The target was archaeal elongation factor 1-beta.

Target sequence: MGEFVALIDVVPEDIDVDFEDFVSKLKNVLPDNVVIEHYEIKPVAFGLKKARVRVRYPEEWGGTDRVEELLGQVEGIQGIEGIAFSKA

Starting nanobody, numbered sequentially along the chain: EVQLVESGGGLVQPGRSLTLSCAASGFTRGLTNMGWYRQAPGKQRELVAAIVLGEAYYADSVKGRFTISRDNAKNSIYLQMNSLRPEDTALYYCAKLRFFISSGRIFFKVLYWGQGTQVTVSS

In silico complex, binder last:
Amino acid sequence: MGEFVALIDVVPEDIDVDFEDFVSKLKNVLPDNVVIEHYEIKPVAFGLKKARVRVRYPEEWGGTDRVEELLGQVEGIQGIEGIAFSKA
Amino acid sequence: EVQLVESGGGLVQPGRSLTLSCAASGFTRGLTNMGWYRQAPGKQRELVAAIVLGEAYYADSVKGRFTISRDNAKNSIYLQMNSLRPEDTALYYCAKLRFFISSGRIFFKVLYWGQGTQVTVSS
């Protein structure tokens, strides 16, 4: 069973976001074989914060593009950045 | 409700300047990823300039001639277009953007479009 682990930054549109709720929405758009294992809240700019999520997913997907497309289904996202990925 | 209203288009001679304005409403203060696109007759809309988290990005065809800026107090963005050329003739749209960064490159998806303002550069 081959999997990748990626770090992906997800930037919501608004300041003062409830990140537990936000990450829950991110989890809800993912299929069972794509798992957010951990997240951290990081500052961005202009009072904005982002969720840096660690995501485990099937290695046959390759880079992070497919995971980013899924996460992008969530309303209220202004930016998504694939930071890194590697074999788990 | 998100609304984007462009203004400032018109007919100008080559080599002249125009400033486009876009008034935005329905967004939270300080939370804008905005851009300008244009569509020439018979062509697809293309990105002209974007401002994302305080950083400006430009299409190669306008770099050095156009400047995007933002005034958060007026909830507006602007496109200063200098040294206009006939090939800059197009319908210009303000857009609210989502960005993606992959392999060190930034990509944009448009969430909301304005109505457009016509710029015609003709001698």

Every structure and effect on binding described here came from computation rather than experiment.

The first round made the replacement F99W in CDR3 of the starting binder, which had no reliable pose on the target. The variant was kept, being predicted to bind far better. W99 lay against target V11, Q78, G79 and I80, and its backbone hydrogen-bonded to those of Q78 and I80. The larger indole ring probably covered this strand surface well enough to anchor CDR3 alongside it.

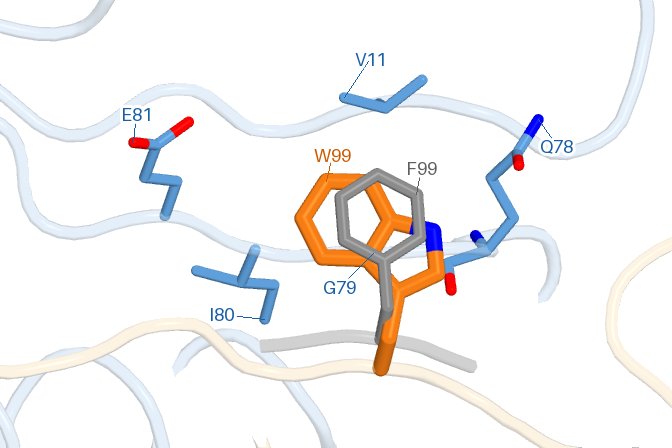
F99W is shown with the old side chain gray, the new one orange, and target V11 and Q78 to E81 blue. Here and below, any dashes link polar atoms that lie close in one sampled model; the text follows the consensus of the predictions, so the two can differ.

The second round applied N33Y, W99L and L111M to this new parent. Besides altering W99, it affected N33 in CDR1, which hydrogen-bonded to target Q78, and L111, which grazed target I77. The binder bearing these replacements fell far below the parent in predicted binding and could not be placed with confidence. Leucine may have been too small to stand in for the indole, although its effect was not isolated.

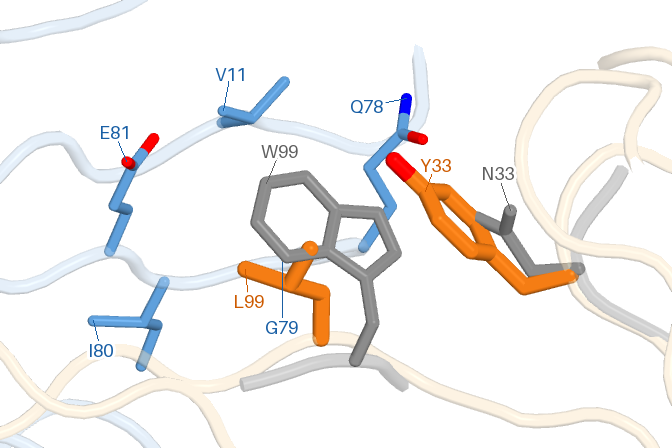
W99L and N33Y are overlaid on the parent's pose beside target V11, Q78 and I80.

Next, R29Q, L53Q and W99N were combined. Binder R29 had skimmed target E13, D14 and I15, and L53 in CDR2 had brushed target Q78, on the strand that W99 covered. The modelled grip loosened greatly, and no dependable pose emerged. A small, polar asparagine would plausibly suit the nonpolar target residues V11 and I80 poorly, though the glutamines may have contributed.

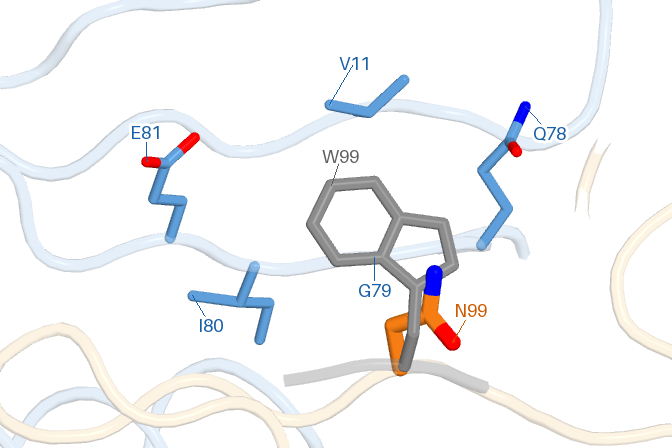
W99N is overlaid on the parent's pose near target V11, G79 and I80.

The fourth round paired F100R with I101S. Binder F100 had rested on target E68 and I80, while I101 lay against target E81 and formed backbone hydrogen bonds with I80 and G82. Following these replacements, the complex was predicted to be less stable. Those contacts nevertheless persisted, and R100 added salt bridges to D65 and E68 on the target helix. The new ion pairs perhaps failed to repay the loss of hydrophobic bulk.

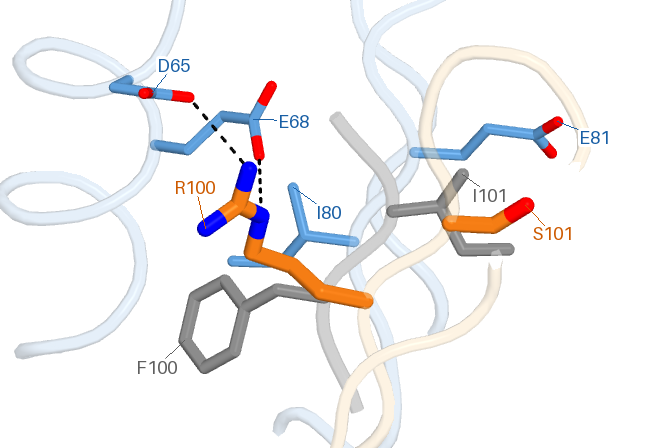
F100R and I101S appear with target D65, E68, I80 and E81.

In CDR1, T32Q and N33Y then replaced residues that hydrogen-bonded to target E13 and Q78, respectively. This variant was dropped, with far worse predicted binding and no trustworthy pose. Both variants containing N33Y had now fared badly, suggesting that a bulky ring fitted poorly there, but it was never tested alone.

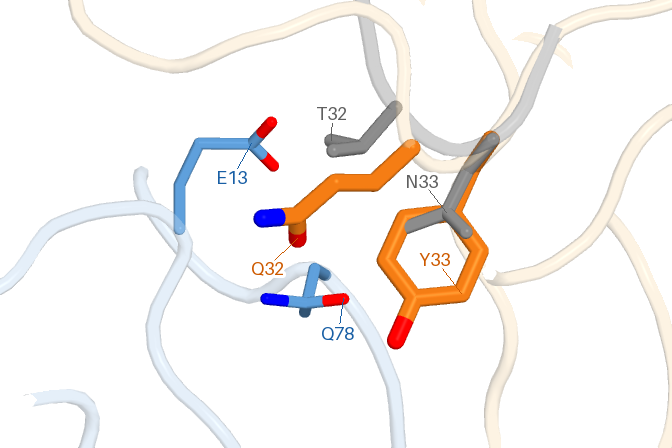
T32Q and N33Y are overlaid on the parent's pose beside target E13 and Q78.

The sixth round made F100R by itself, exchanging the ring that contacted target E68 and I80. The resulting binder was predicted to underperform the parent. R100 again formed salt bridges with target D65 and E68, but the ring's packing was gone. Charged groups are costly to strip of water, which may explain why charge complementarity was insufficient here.

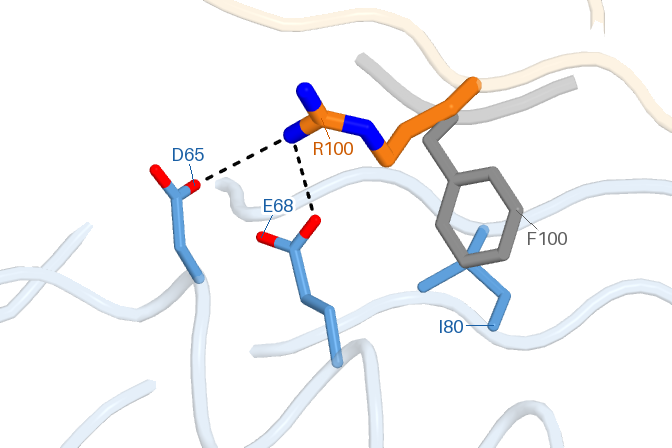
F100R is shown with target D65, E68 and I80.

T32Y, also made alone, replaced the threonine that hydrogen-bonded to target E13. The computed grip neither tightened nor loosened appreciably, and the parent was retained. Y32 leaned instead on F46 in a target loop, apparently trading a polar contact for an aromatic one of similar worth.

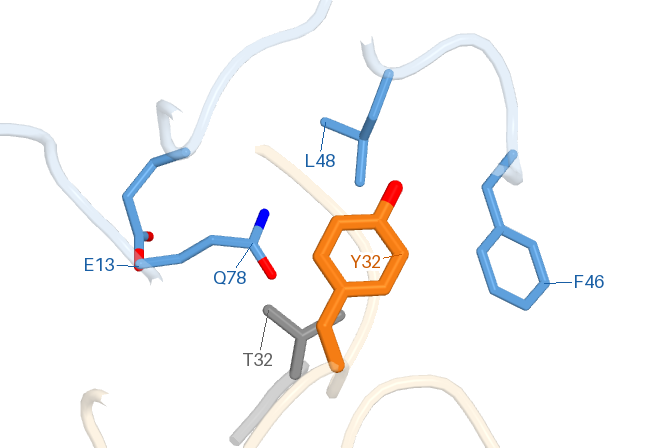
T32Y appears among target E13, F46, L48 and Q78.

The eighth round introduced W99K and I101K at the binder positions whose backbones paired with the target strand from Q78 to G82. The modelled complex became far less stable, and its geometry was uncertain. Although lysine at 101 might have complemented target E81, lysine at 99 lacked the indole's broad face, a likely but unisolated cause.

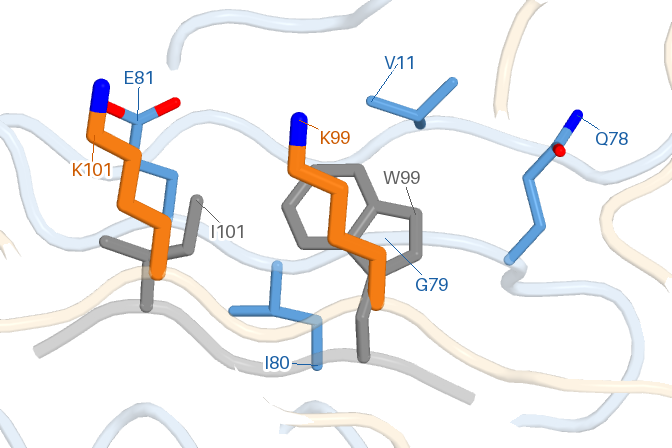
W99K and I101K are shown with target V11 and Q78 to E81.

The ninth round combined T32Y, F100R and I101R, at positions that had contacted target E13, the E68 and I80 pair, and the stretch from I80 to G82, respectively. The binder bearing all three outperformed the parent in predicted binding and succeeded it. Y32 covered target F46 and L48, and R100 formed salt bridges with target D65 and E68. R101 preserved the backbone bonds and packing while adding a salt bridge to target E81. Since T32Y alone had been neutral and F100R unfavorable, I101R plausibly tipped the balance, though the three may have depended on one another.

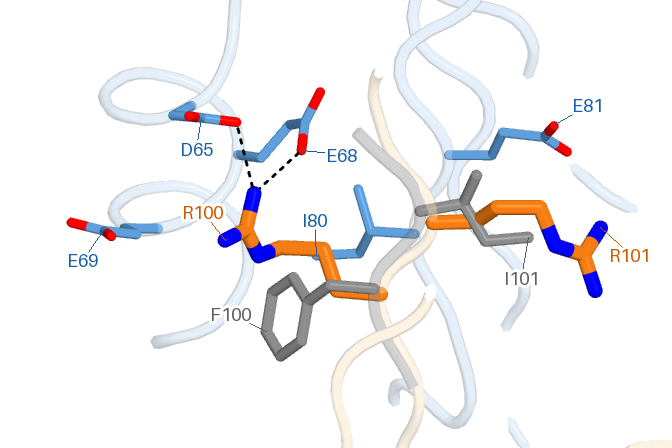
F100R and I101R appear with target D65, E68, E69, I80 and E81.

R29I, Y32K and R101V followed. In the new parent, R29 and R101 formed salt bridges with target D14 and E81, and Y32 sat on target F46 and L48. The variant's predicted grip loosened. I29 made no lasting contact, and V101 lost both the salt bridge and the backbone bond to target G82. K32 turned to target E13 and D14, while binder L31 took over F46 and L48. These new contacts seemingly did not offset the losses.

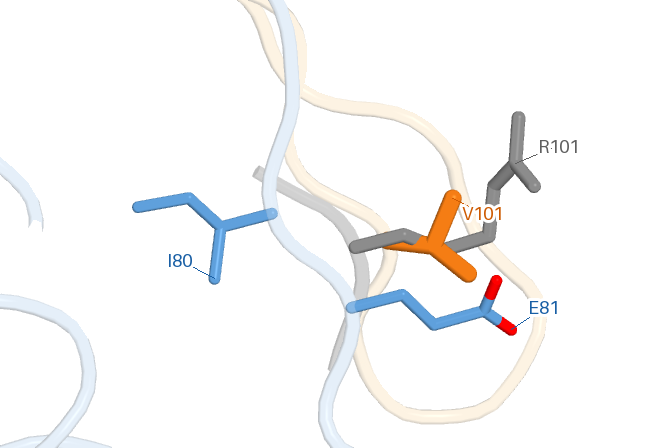
R101V is shown beside target I80 and E81.

In the eleventh round, S102H replaced a CDR3 serine that hydrogen-bonded to target D65. The complex was computed to be about equally stable, and the replacement was not carried forward. H102 bonded to target T64 and E68 instead, suggesting that either polar side chain could find partners on this helix.

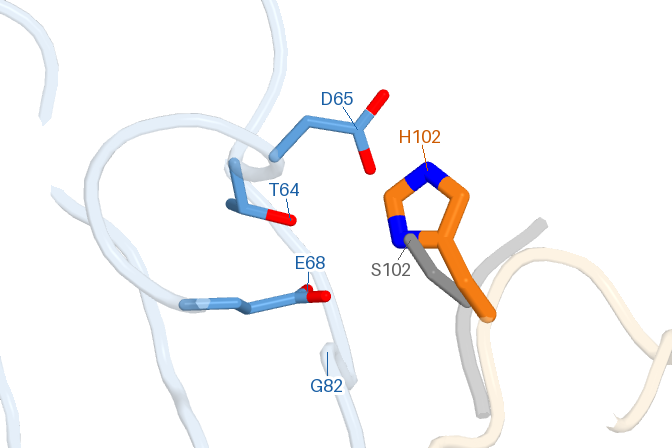
S102H appears with target T64, D65, E68 and G82.

R29S, Y32H and R101I again altered the binder's partners for target D14, the F46 and L48 patch, and E81. The variant was predicted to bind worse and was set aside. H32 maintained the packing and S29 hydrogen-bonded to the backbone of target E13, but the salt bridges at positions 29 and 101 disappeared. Like valine, I101 also lacked the backbone bond to target G82, so weaker strand pairing may have compounded the loss of charge.

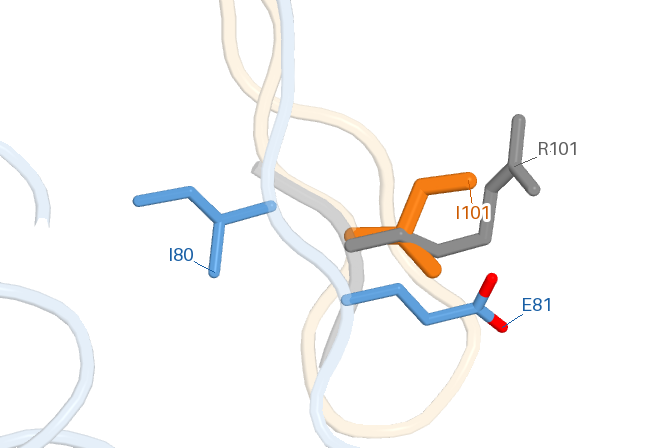
R101I is drawn next to target I80 and E81.

The thirteenth round made R29M, Y32V and L53T. R29 had paired with target D14 and Y32 with target F46 and L48, while L53 lightly contacted target V44, F46, L48 and Q78. This binder was predicted to underperform the parent. None of the new residues held a persistent contact, which suggested that CDR1 or CDR2 gave useful support even with CDR3 unchanged.

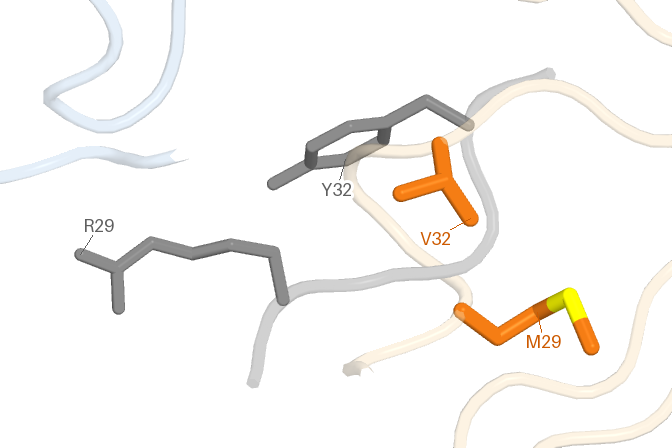
R29M and Y32V are shown with the parent laid onto the variant's pose and no target residue near enough to draw.

R101I was then joined by S102R, replacing the residues that engaged target E81 and D65. The modelled grip loosened greatly. R102 formed a salt bridge with D65, but I101 again lost the ion pair with E81 and the backbone bond to target G82. Moving the arginine one position along evidently did not reproduce its role, perhaps because its bulk disturbed the strand pairing.

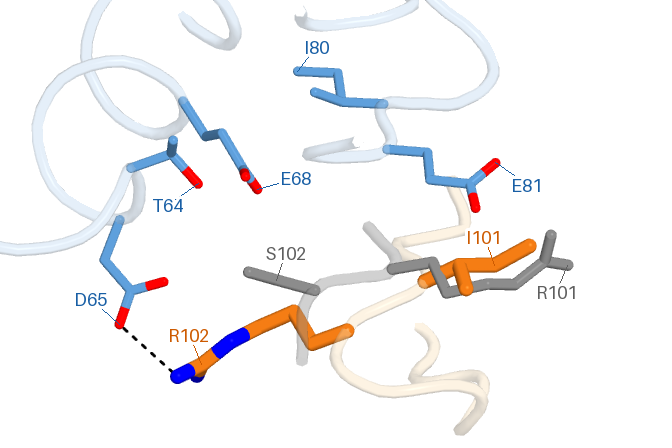
R101I and S102R appear with target T64, D65, E68, I80 and E81.

The fifteenth round combined R29H, at the salt bridge to target D14, with L111D, at a CDR3 residue that just reached target E13. Following these replacements, the complex was predicted to be more stable, and the variant became the parent. H29 only brushed E13 and D14, D111 brought a like charge near E13, and binder R98 lost its contacts with target G72. These changes did not explain the gain, and neither replacement could be credited separately.

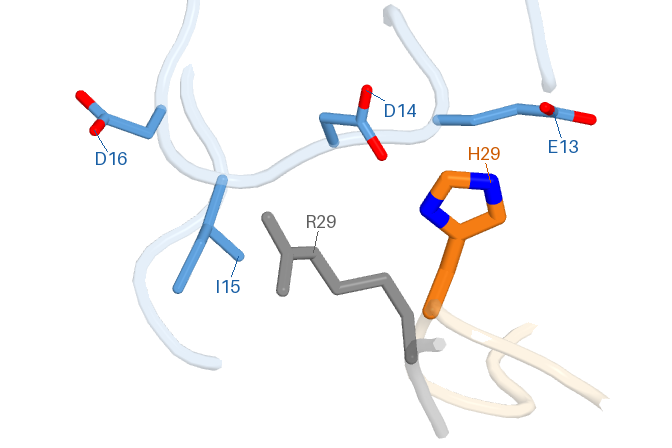
R29H is shown beside target E13, D14, I15 and D16.

Y32I, R98L and W99Y were made in that parent, where Y32 lay on target F46 and L48, R98 on target Q78, and W99 on target V11, G79 and I80. The variant was dropped, its predicted binding being far worse. I32 and L98 preserved their predecessors' contacts, and some new ones arose elsewhere. Y99 kept the backbone bonds but no longer packed against V11 or I80, which again pointed to the indole without isolating it.

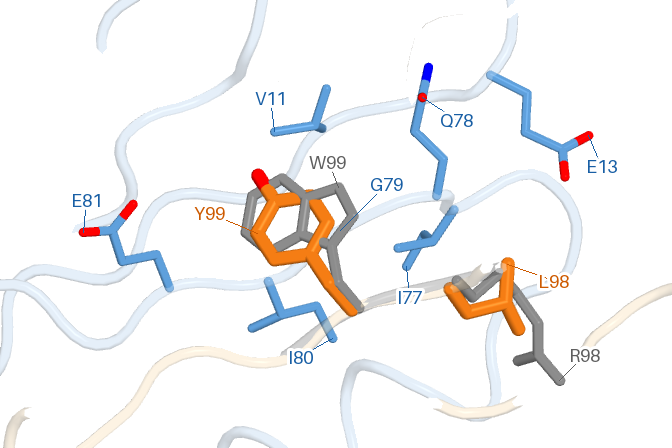
W99Y and R98L appear with target V11, E13 and I77 to E81.

The best design overall was therefore that of the fifteenth round. It carried R29H, T32Y, F99W, F100R, I101R and L111D, and was predicted to bind far better than the starting nanobody.

Final sequence: EVQLVESGGGLVQPGRSLTLSCAASGFTHGLYNMGWYRQAPGKQRELVAAIVLGEAYYADSVKGRFTISRDNAKNSIYLQMNSLRPEDTALYYCAKLRWRRSSGRIFFKVDYWGQGTQVTVSS

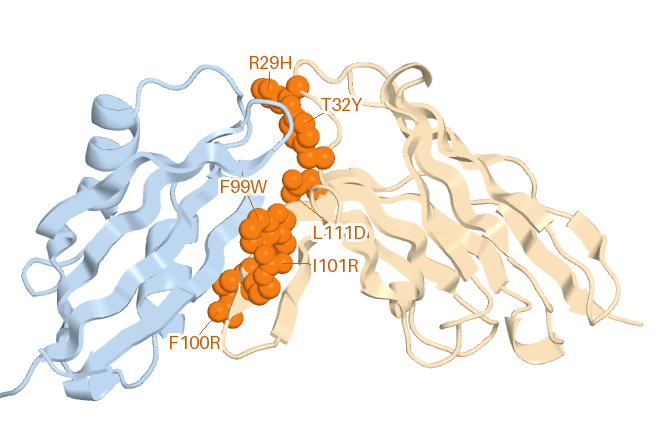
The whole final complex is shown with the target pale blue, the binder pale orange, and side chains that differ from the start as orange spheres.

Taken together, the predictions favored a CDR3 whose backbone paired with the target strand from Q78 to G82 through binder positions 99 and 101. The clearest preference was for tryptophan at 99, covering target V11, G79 and I80. Arginines at 100 and 101 suited the acidic target residues D65, E68 and E81 when introduced together with Y32, whose ring lay on target F46 and L48. Supporting hydrogen bonds came from binder N33 and from position 102, where serine and histidine served about equally, while H29 and D111 were favored as a pair for unclear reasons. The predictions disfavored every smaller residue tried at 99 and arginine at 100 on its own. They also went against combinations that placed tyrosine at 33, removed arginine from 101, or stripped the contacts of positions 29, 32 and 53.